Substitutions in an antibody Fv against a bacterial zinc ribbon protein

The target is a putative zinc ribbon domain-containing protein from bacteria: MNCESCAIPMPKPEDHGAGDITNKYCKFCAPDGNLRNREEVRQGWIKALMRWEKISIQEAEKKVDEAMPKMPAWRDS

The starting Fv (chains numbered sequentially, heavy residues prefixed H:, light residues L:, target residues unprefixed): VH: EVQLVESGGGLVQPGGSLRLSCAASGFTFGGHAMHWVRQSPGKGLEWVARIDPSSGDTRYADSVKGRFTISADTSKNTAYLQMNSLRAEDTAIYYCSRGDPFLDDVLDYWGQGTLVTVSS VL: DIQMTQSPILLSASVGDRVTITCRASQDVHNFLAWYQQRTNGSPRLLIYSVSLLQSGVPSRFSGSRSGTDFTLTISSLQPEDEADYYCQQNLSDHPTFGAGTKVEIK

All structures, and the effect of every substitution, come from computational prediction rather than measurement.

The first mutant is H:p.Pro101Thr/H:p.Leu103His/L:p.Phe32Leu. In CDR-H3, H:Pro101 rests on Pro31 and H:Leu103 on Gln43 and Gly44, while L:Phe32 in CDR-L1 covers Gln43, Ile46, Lys47 and Ile57. Predicted call: greatly reduces binding. No reliable pose emerges, possibly because three nonpolar contacts change together. The starting design stays as the parent sequence.

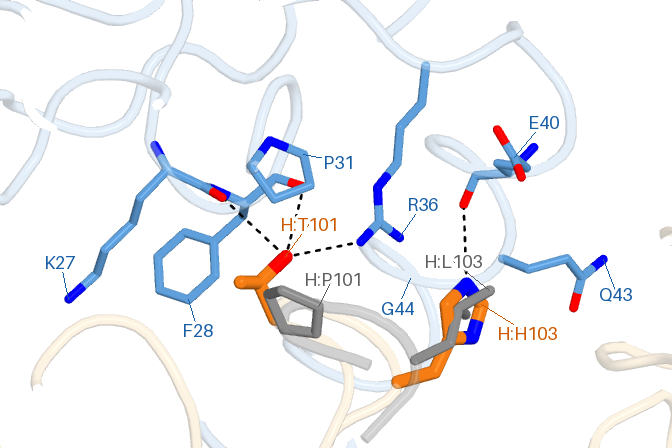
H:p.Pro101Thr/H:p.Leu103His near Pro31, Gln43 and Gly44, with old side chains gray, new ones orange and target residues blue. Each close-up shows one of several predicted models, with close polar atoms joined by dashes; the text counts only contacts that most of the models share.

Next is H:p.Leu103Ser/H:p.Asp105Trp/L:p.His30Asn. H:Leu103 lies against Gln43 and Gly44, H:Asp105 forms salt bridges with Lys47 and Arg51, and L:His30 touches Ile57 and hydrogen-bonds to Glu61. The combination is predicted to weaken binding sharply and is dropped. The Fv cannot be placed with confidence; trading an acid for a bulky ring beside two basic residues may contribute.

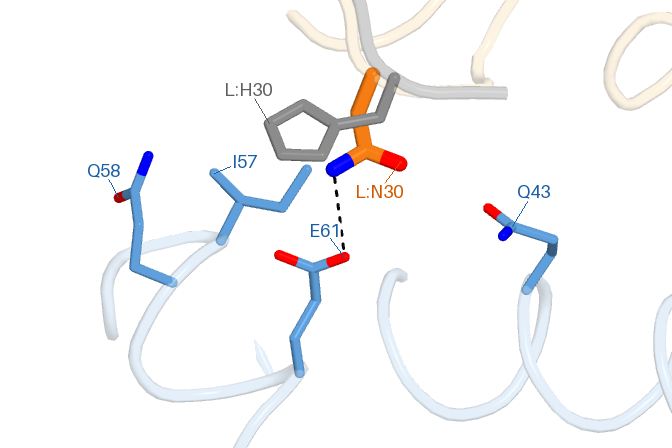
L:p.His30Asn near Ile57, Gln58 and Glu61.

H:p.Asp104Ala/L:p.Tyr49Phe alters two polar contacts. H:Asp104 pairs with Arg51, and the framework residue L:Tyr49 both leans on Glu40 and hydrogen-bonds to it. For predicted binding, the pair is very harmful and is not kept. H:Ala104 has no steady partner, L:Phe49 touches Glu40 without the hydrogen bond, and H:Asp105 loses its bridge to Lys47. The likely cost is three polar interactions lost with nothing in return.

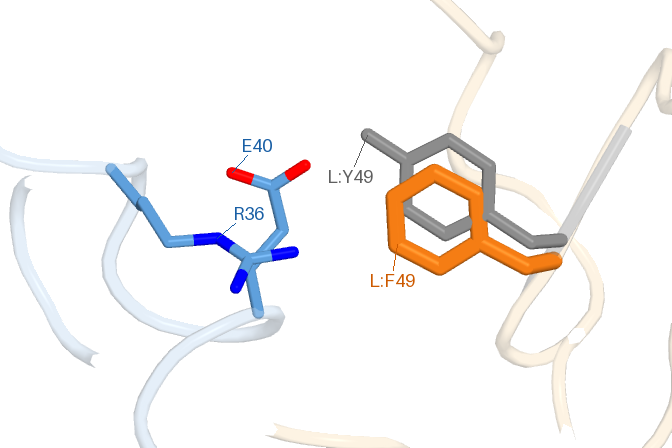
L:p.Tyr49Phe beside Arg36 and Glu40.

In H:p.Asp100Glu/H:p.Phe102Gln/L:p.Phe32Trp, the outgoing H:Asp100 bridges to Arg36, H:Phe102 sits among Phe28, Val41, Gly44 and Trp45, and L:Phe32 covers the patch around Gln43 and Lys47. Modelled binding deteriorates severely versus the parent sequence, which stands. There is no dependable pose to inspect, but a polar glutamine seems poorly suited to the largely nonpolar surroundings of H:Phe102.

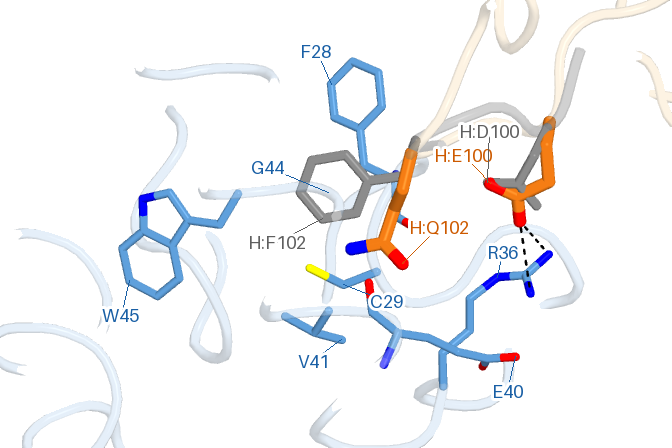
H:p.Asp100Glu/H:p.Phe102Gln with Phe28, Arg36, Val41 and Trp45.

H:p.Asp100Glu/H:p.Pro101Ile/L:p.Phe32Tyr changes the acid paired with Arg36, the proline on Pro31 and the ring over Gln43, Ile46, Lys47 and Ile57. Predicted call: enhances binding. H:Glu100 keeps the salt bridge, and H:Ile101 reaches Phe28 as well as Pro31. L:Tyr32 gives up Ile46 and Ile57 but stays on Gln43 and Lys47, adding a hydrogen bond to the Gln43 backbone. That bond and the wider isoleucine contact are plausible contributors. All three substitutions enter the parent sequence.

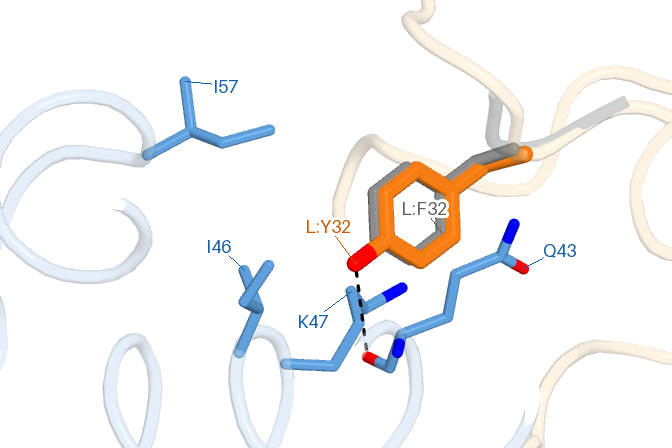
L:p.Phe32Tyr among Gln43, Ile46, Lys47 and Ile57.

The next mutant is H:p.Leu103Tyr/L:p.His30Arg/L:p.Leu53Ile. H:Leu103 now touches only Gln43, L:His30 meets Ile57 and Glu61, and L:Leu53 in CDR-L2 rests on Glu40. The set strengthens predicted binding and is carried forward. H:Tyr103 lies along Glu40, Gln43 and Gly44, hydrogen-bonding to the backbone of Glu40 and Gly44. L:Arg30 keeps Ile57 and forms a salt bridge with Glu61, L:Ile53 stays on Glu40, and H:Phe102 gains Arg36, though L:Tyr49 loses its packing against Glu40. Glycine leaves the helix backbone exposed, which probably suits a flat ring with a hydroxyl; the new charge pair may also help.

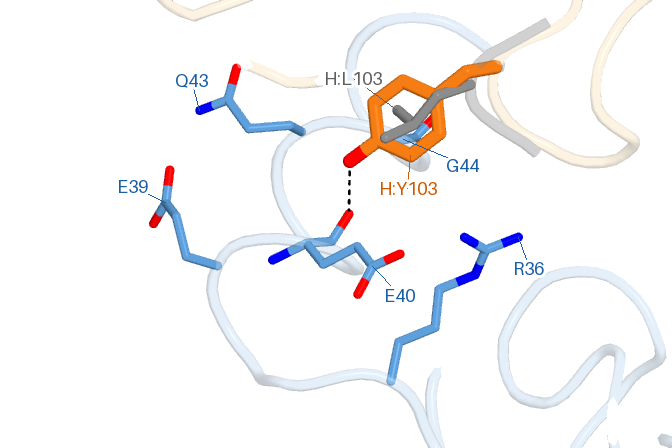
H:p.Leu103Tyr alongside Glu40, Gln43 and Gly44.

H:p.Asp57Gln/H:p.Glu100Ser removes two acids. H:Asp57 in CDR-H2 only grazes Lys54, whereas H:Glu100 pairs with Arg36. For computed binding, this is very harmful, and the parent sequence stands. H:Gln57 brushes Arg51 and Lys54, and H:Ser100 holds nothing steadily. H:Phe102 loses Trp45 and H:Tyr103 its bond to Gly44, while H:Asp105 and L:Asp94 gain bridges to Arg51. The Arg36 salt bridge may therefore help seat CDR-H3.

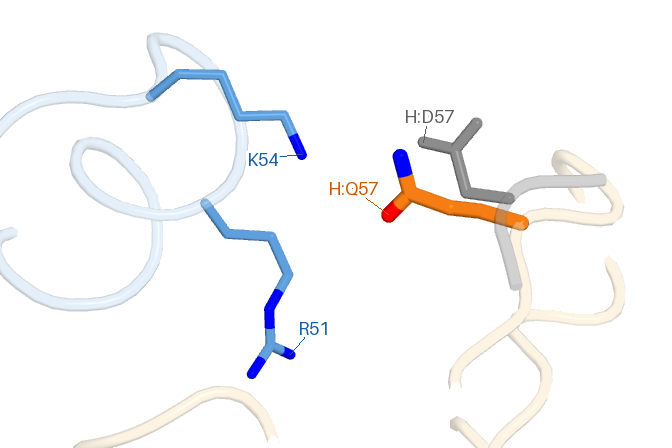
H:p.Asp57Gln near Arg51 and Lys54.

H:p.Phe102Arg/H:p.Tyr103Leu/L:p.Leu92Lys replaces the two CDR-H3 rings around Gly44 and a CDR-L3 leucine that touches Met50 and Ile57 and bonds to Lys47 through its backbone. Predicted binding falls far below that of the parent sequence, so none is kept. The pose is uncertain. Putting two positive charges at nonpolar contacts, on a target face already rich in lysine and arginine, is a likely problem.

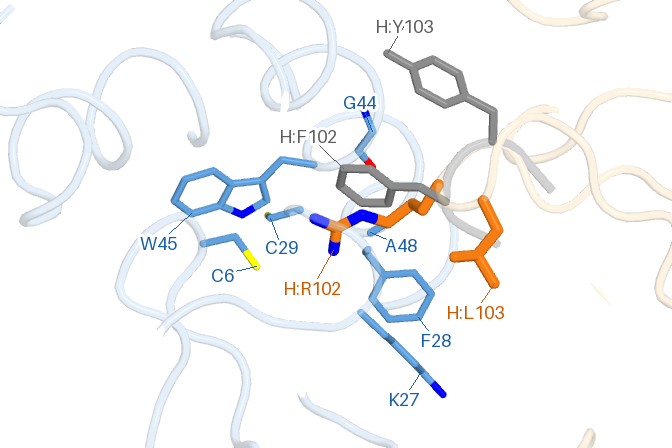
H:p.Phe102Arg/H:p.Tyr103Leu with Phe28, Gly44, Trp45 and Ala48.

Next comes H:p.Ile101Leu/H:p.Phe102Trp. H:Ile101 currently lies on Lys27 and Phe28, and H:Phe102 contacts Phe28, Arg36, Val41, Gly44 and Trp45. Predicted call: greatly reduces binding. H:Leu101 only skims Phe28, and H:Trp102 meets Phe28 and Trp52, leaving the rest of the pocket. H:Tyr103 loses both hydrogen bonds to the target backbone. Tryptophan appears too large for the site and may displace the loop. The pair is dropped.

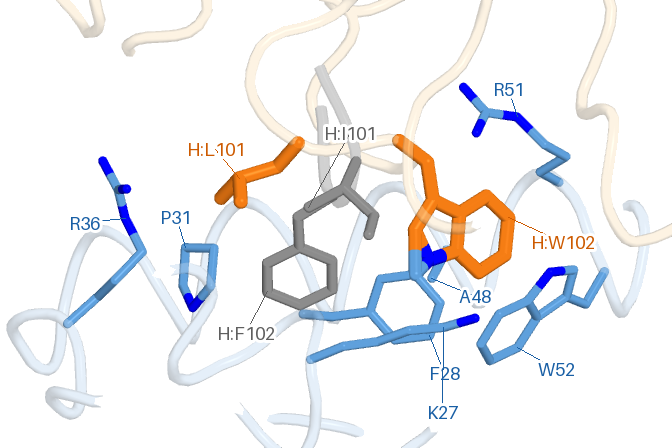
H:p.Ile101Leu/H:p.Phe102Trp near Lys27, Phe28 and Trp52.

H:p.Ile101Thr/L:p.Tyr32Arg/L:p.Leu92Ile spans three loops. H:Ile101 touches Lys27 and Phe28, L:Tyr32 holds Gln43 and Lys47, and L:Leu92 meets Lys47, Met50 and Ile57. The set is predicted to weaken binding greatly and is discarded. With no trustworthy pose, the cause is open, though arginine beside Lys47 could be repelled and threonine offers Phe28 less nonpolar surface.

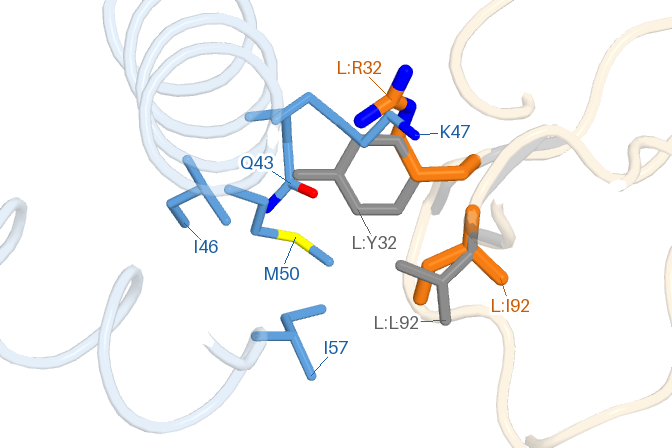
L:p.Tyr32Arg/L:p.Leu92Ile laid onto the pose of the parent sequence, near Gln43, Lys47, Met50 and Ile57.

In H:p.Phe102Arg/L:p.Tyr32Ala/L:p.Ser50Arg, the outgoing residues are the ring between Phe28 and Trp45, the ring on Gln43 and Lys47, and a CDR-L2 serine that just reaches Gln43. For modelled binding, the combination is very harmful, and the parent sequence is retained. No settled arrangement is found, plausibly because each chain loses an aromatic contact and gains a positive charge.

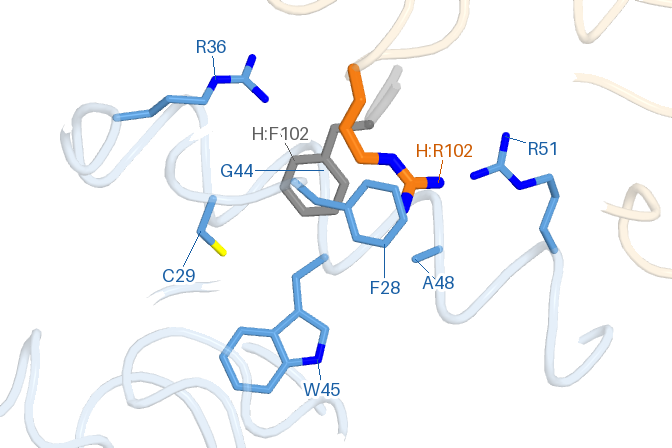
H:p.Phe102Arg among Phe28, Arg36, Trp45 and Arg51.

H:p.Gly31Phe/H:p.Asp104Ile follows. H:Gly31 in CDR-H1 has no steady target contact, and H:Asp104 lies against Arg51 in a salt bridge. Predicted binding improves over the parent sequence, and both substitutions are adopted. H:Phe31 reaches Glu14 and Lys27, while H:Ile104 stays against Arg51. H:Arg50 no longer sits close to the like-charged Arg51, although H:Arg59 now approaches Lys54, H:Asp105 loses its Lys47 bridge and L:Leu92 leaves Met50. Added packing probably outweighs the lost charge pairs; unlike the earlier alanine, isoleucine seems large enough to lean on the arginine side chain.

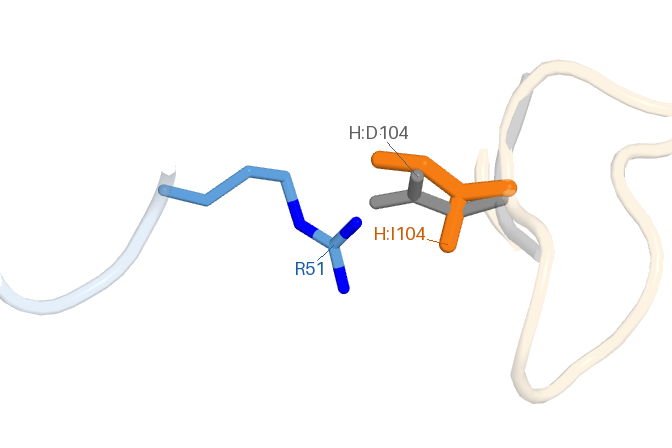
H:p.Asp104Ile beside Arg51.

H:p.Phe102Tyr/L:p.Tyr32Leu changes the ring in the Phe28 and Trp45 pocket and the ring bonded to the Gln43 backbone. Predicted call: greatly reduces binding. H:Tyr102 keeps every pocket contact and adds hydrogen bonds to the backbone of Val41 and Trp45. L:Leu32 still touches Gln43 and Lys47 but lacks the hydrogen bond. These contacts do not readily explain so large a drop; burying a hydroxyl or losing the light-chain ring could be costly. Neither is kept.

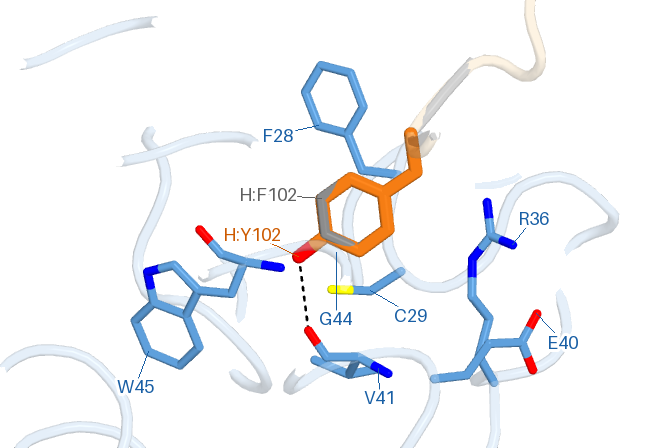
H:p.Phe102Tyr with Phe28, Val41, Gly44 and Trp45.

H:p.Phe31Pro/H:p.Phe102Thr replaces the ring on Glu14 and Lys27 and the ring in the pocket. The pair weakens predicted binding severely and is set aside. H:Pro31 scarcely reaches Lys27. H:Thr102 hydrogen-bonds to Arg36 and the Phe28 backbone but no longer fills the pocket. New polar contacts, including H:Asp105 with Lys47 and L:Ser50 with Gln43, apparently cannot replace the packing of two rings.

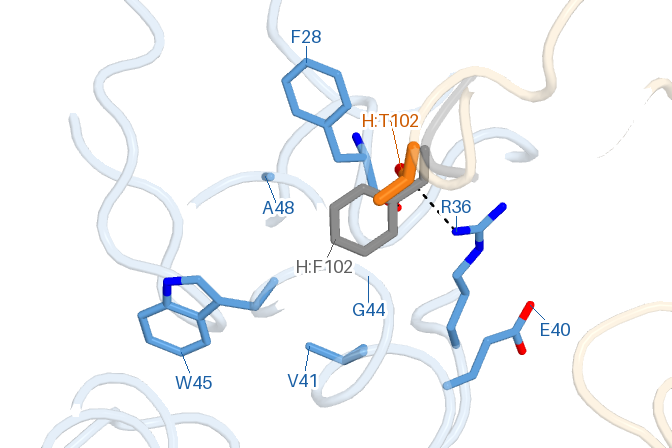
H:p.Phe102Thr near Phe28, Arg36 and Trp45.

Next is H:p.Phe102Met/H:p.Tyr103Asn/L:p.Asn91Asp. H:Phe102 fills the pocket, H:Tyr103 lies along Glu40, Gln43 and Gly44, and the backbone of L:Asn91 in CDR-L3 bonds to Lys47. For predicted binding, the set is harmful, and the parent sequence stands. H:Met102 keeps the pocket contacts except Arg36, H:Asn103 retains only the bond to Gly44, and L:Asp91 preserves the backbone bond. H:Asp52 and H:Asp105 gain bridges to Arg51 and Lys47, respectively. Methionine may be a partial stand-in, with reduced packing along the helix a likely cost.

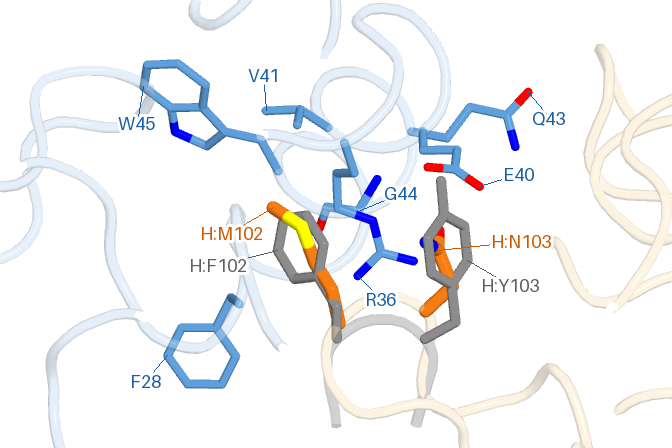
H:p.Phe102Met/H:p.Tyr103Asn with Phe28, Glu40, Gly44 and Trp45.

H:p.Phe102Met/H:p.Tyr103Asp/L:p.Asn91Lys revisits the same contacts with the pocket, the helix and Lys47. Computed binding deteriorates sharply versus the parent sequence, which is retained. H:Met102 now misses Trp45 as well as Arg36, and H:Asp103 exchanges the tyrosine's contacts for a salt bridge with Lys47. L:Lys91 keeps its backbone bond to Lys47, but L:Leu92 loses its own. A charge pair seems a poor replacement for a ring lying on this helix.

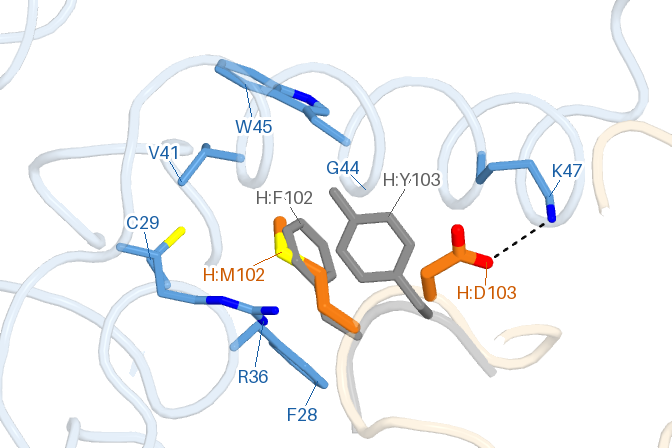
H:p.Phe102Met/H:p.Tyr103Asp near Phe28, Val41, Gly44 and Lys47.

In H:p.Tyr103His/L:p.Asn31Ser/L:p.Tyr49His, the outgoing H:Tyr103 bonds to the backbone of Glu40 and Gly44, L:Asn31 rests on Gln43, and L:Tyr49 touches and hydrogen-bonds to Glu40. Predicted call: leaves binding about the same, so the parent sequence is unchanged. H:His103 keeps the Glu40 bond and packing against Glu40 and Gln43, but loses Gly44. L:Ser31 grazes Gln43, and L:His49 reproduces both Glu40 contacts. Histidine probably serves as another flat, hydrogen-bonding ring, which suggests that H:His103 was not by itself the first mutant's problem.

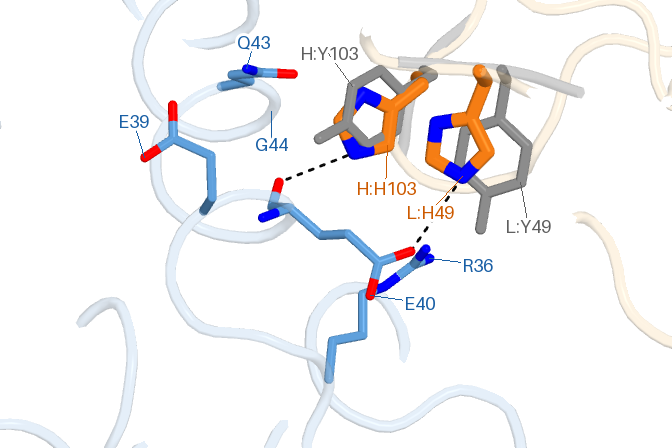
H:p.Tyr103His/L:p.Tyr49His beside Glu40, Gln43 and Gly44.

The best design overall carries H:p.Gly31Phe/H:p.Asp100Glu/H:p.Pro101Ile/H:p.Leu103Tyr/H:p.Asp104Ile and L:p.His30Arg/L:p.Phe32Tyr/L:p.Leu53Ile. Its interface is modelled with confidence, and its predicted binding is far better than that of the starting Fv.

Its sequence is: VH: EVQLVESGGGLVQPGGSLRLSCAASGFTFGFHAMHWVRQSPGKGLEWVARIDPSSGDTRYADSVKGRFTISADTSKNTAYLQMNSLRAEDTAIYYCSRGEIFYIDVLDYWGQGTLVTVSS VL: DIQMTQSPILLSASVGDRVTITCRASQDVRNYLAWYQQRTNGSPRLLIYSVSILQSGVPSRFSGSRSGTDFTLTISSLQPEDEADYYCQQNLSDHPTFGAGTKVEIK

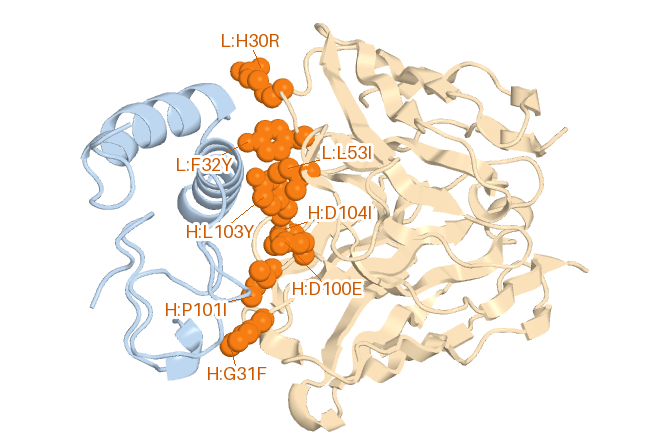
The final complex, with the target pale blue, the binder pale orange and side chains that differ from the start as orange spheres.

The predictions favor a binder that lays rings along the target helix from Glu40 to Lys47 and pairs charges on either side. Every mutant combines substitutions, so each positional preference is an inference. At the center, they favor H:Phe102 in the pocket formed by Phe28, Arg36, Val41, Gly44 and Trp45. Every mutant replacing it fares worse, whether with a charged, polar, flexible or larger aromatic side chain. Beside it they favor rings that can hydrogen-bond: tyrosine or histidine at H:103 and L:49, and tyrosine at L:32.

Around this core, the favored arrangement has an acid at H:100 facing Arg36 and arginine at L:30 facing Glu61. Nonpolar side chains extend the contact, with H:Ile101 on Lys27 and Phe28, H:Phe31 on Glu14 and Lys27, H:Ile104 on Arg51 and L:Leu92 on Ile57. The backbones of L:Asn91 and L:Leu92 hold Lys47.

The predictions argue against positive charges at H:102, L:32, L:91 and L:92, small polar residues at H:103, and side chains at H:100 or H:104 too short to reach their arginines. They also discourage giving up the central aromatic packing for extra salt bridges or hydrogen bonds, since several mutants gain such bonds and still lose predicted binding.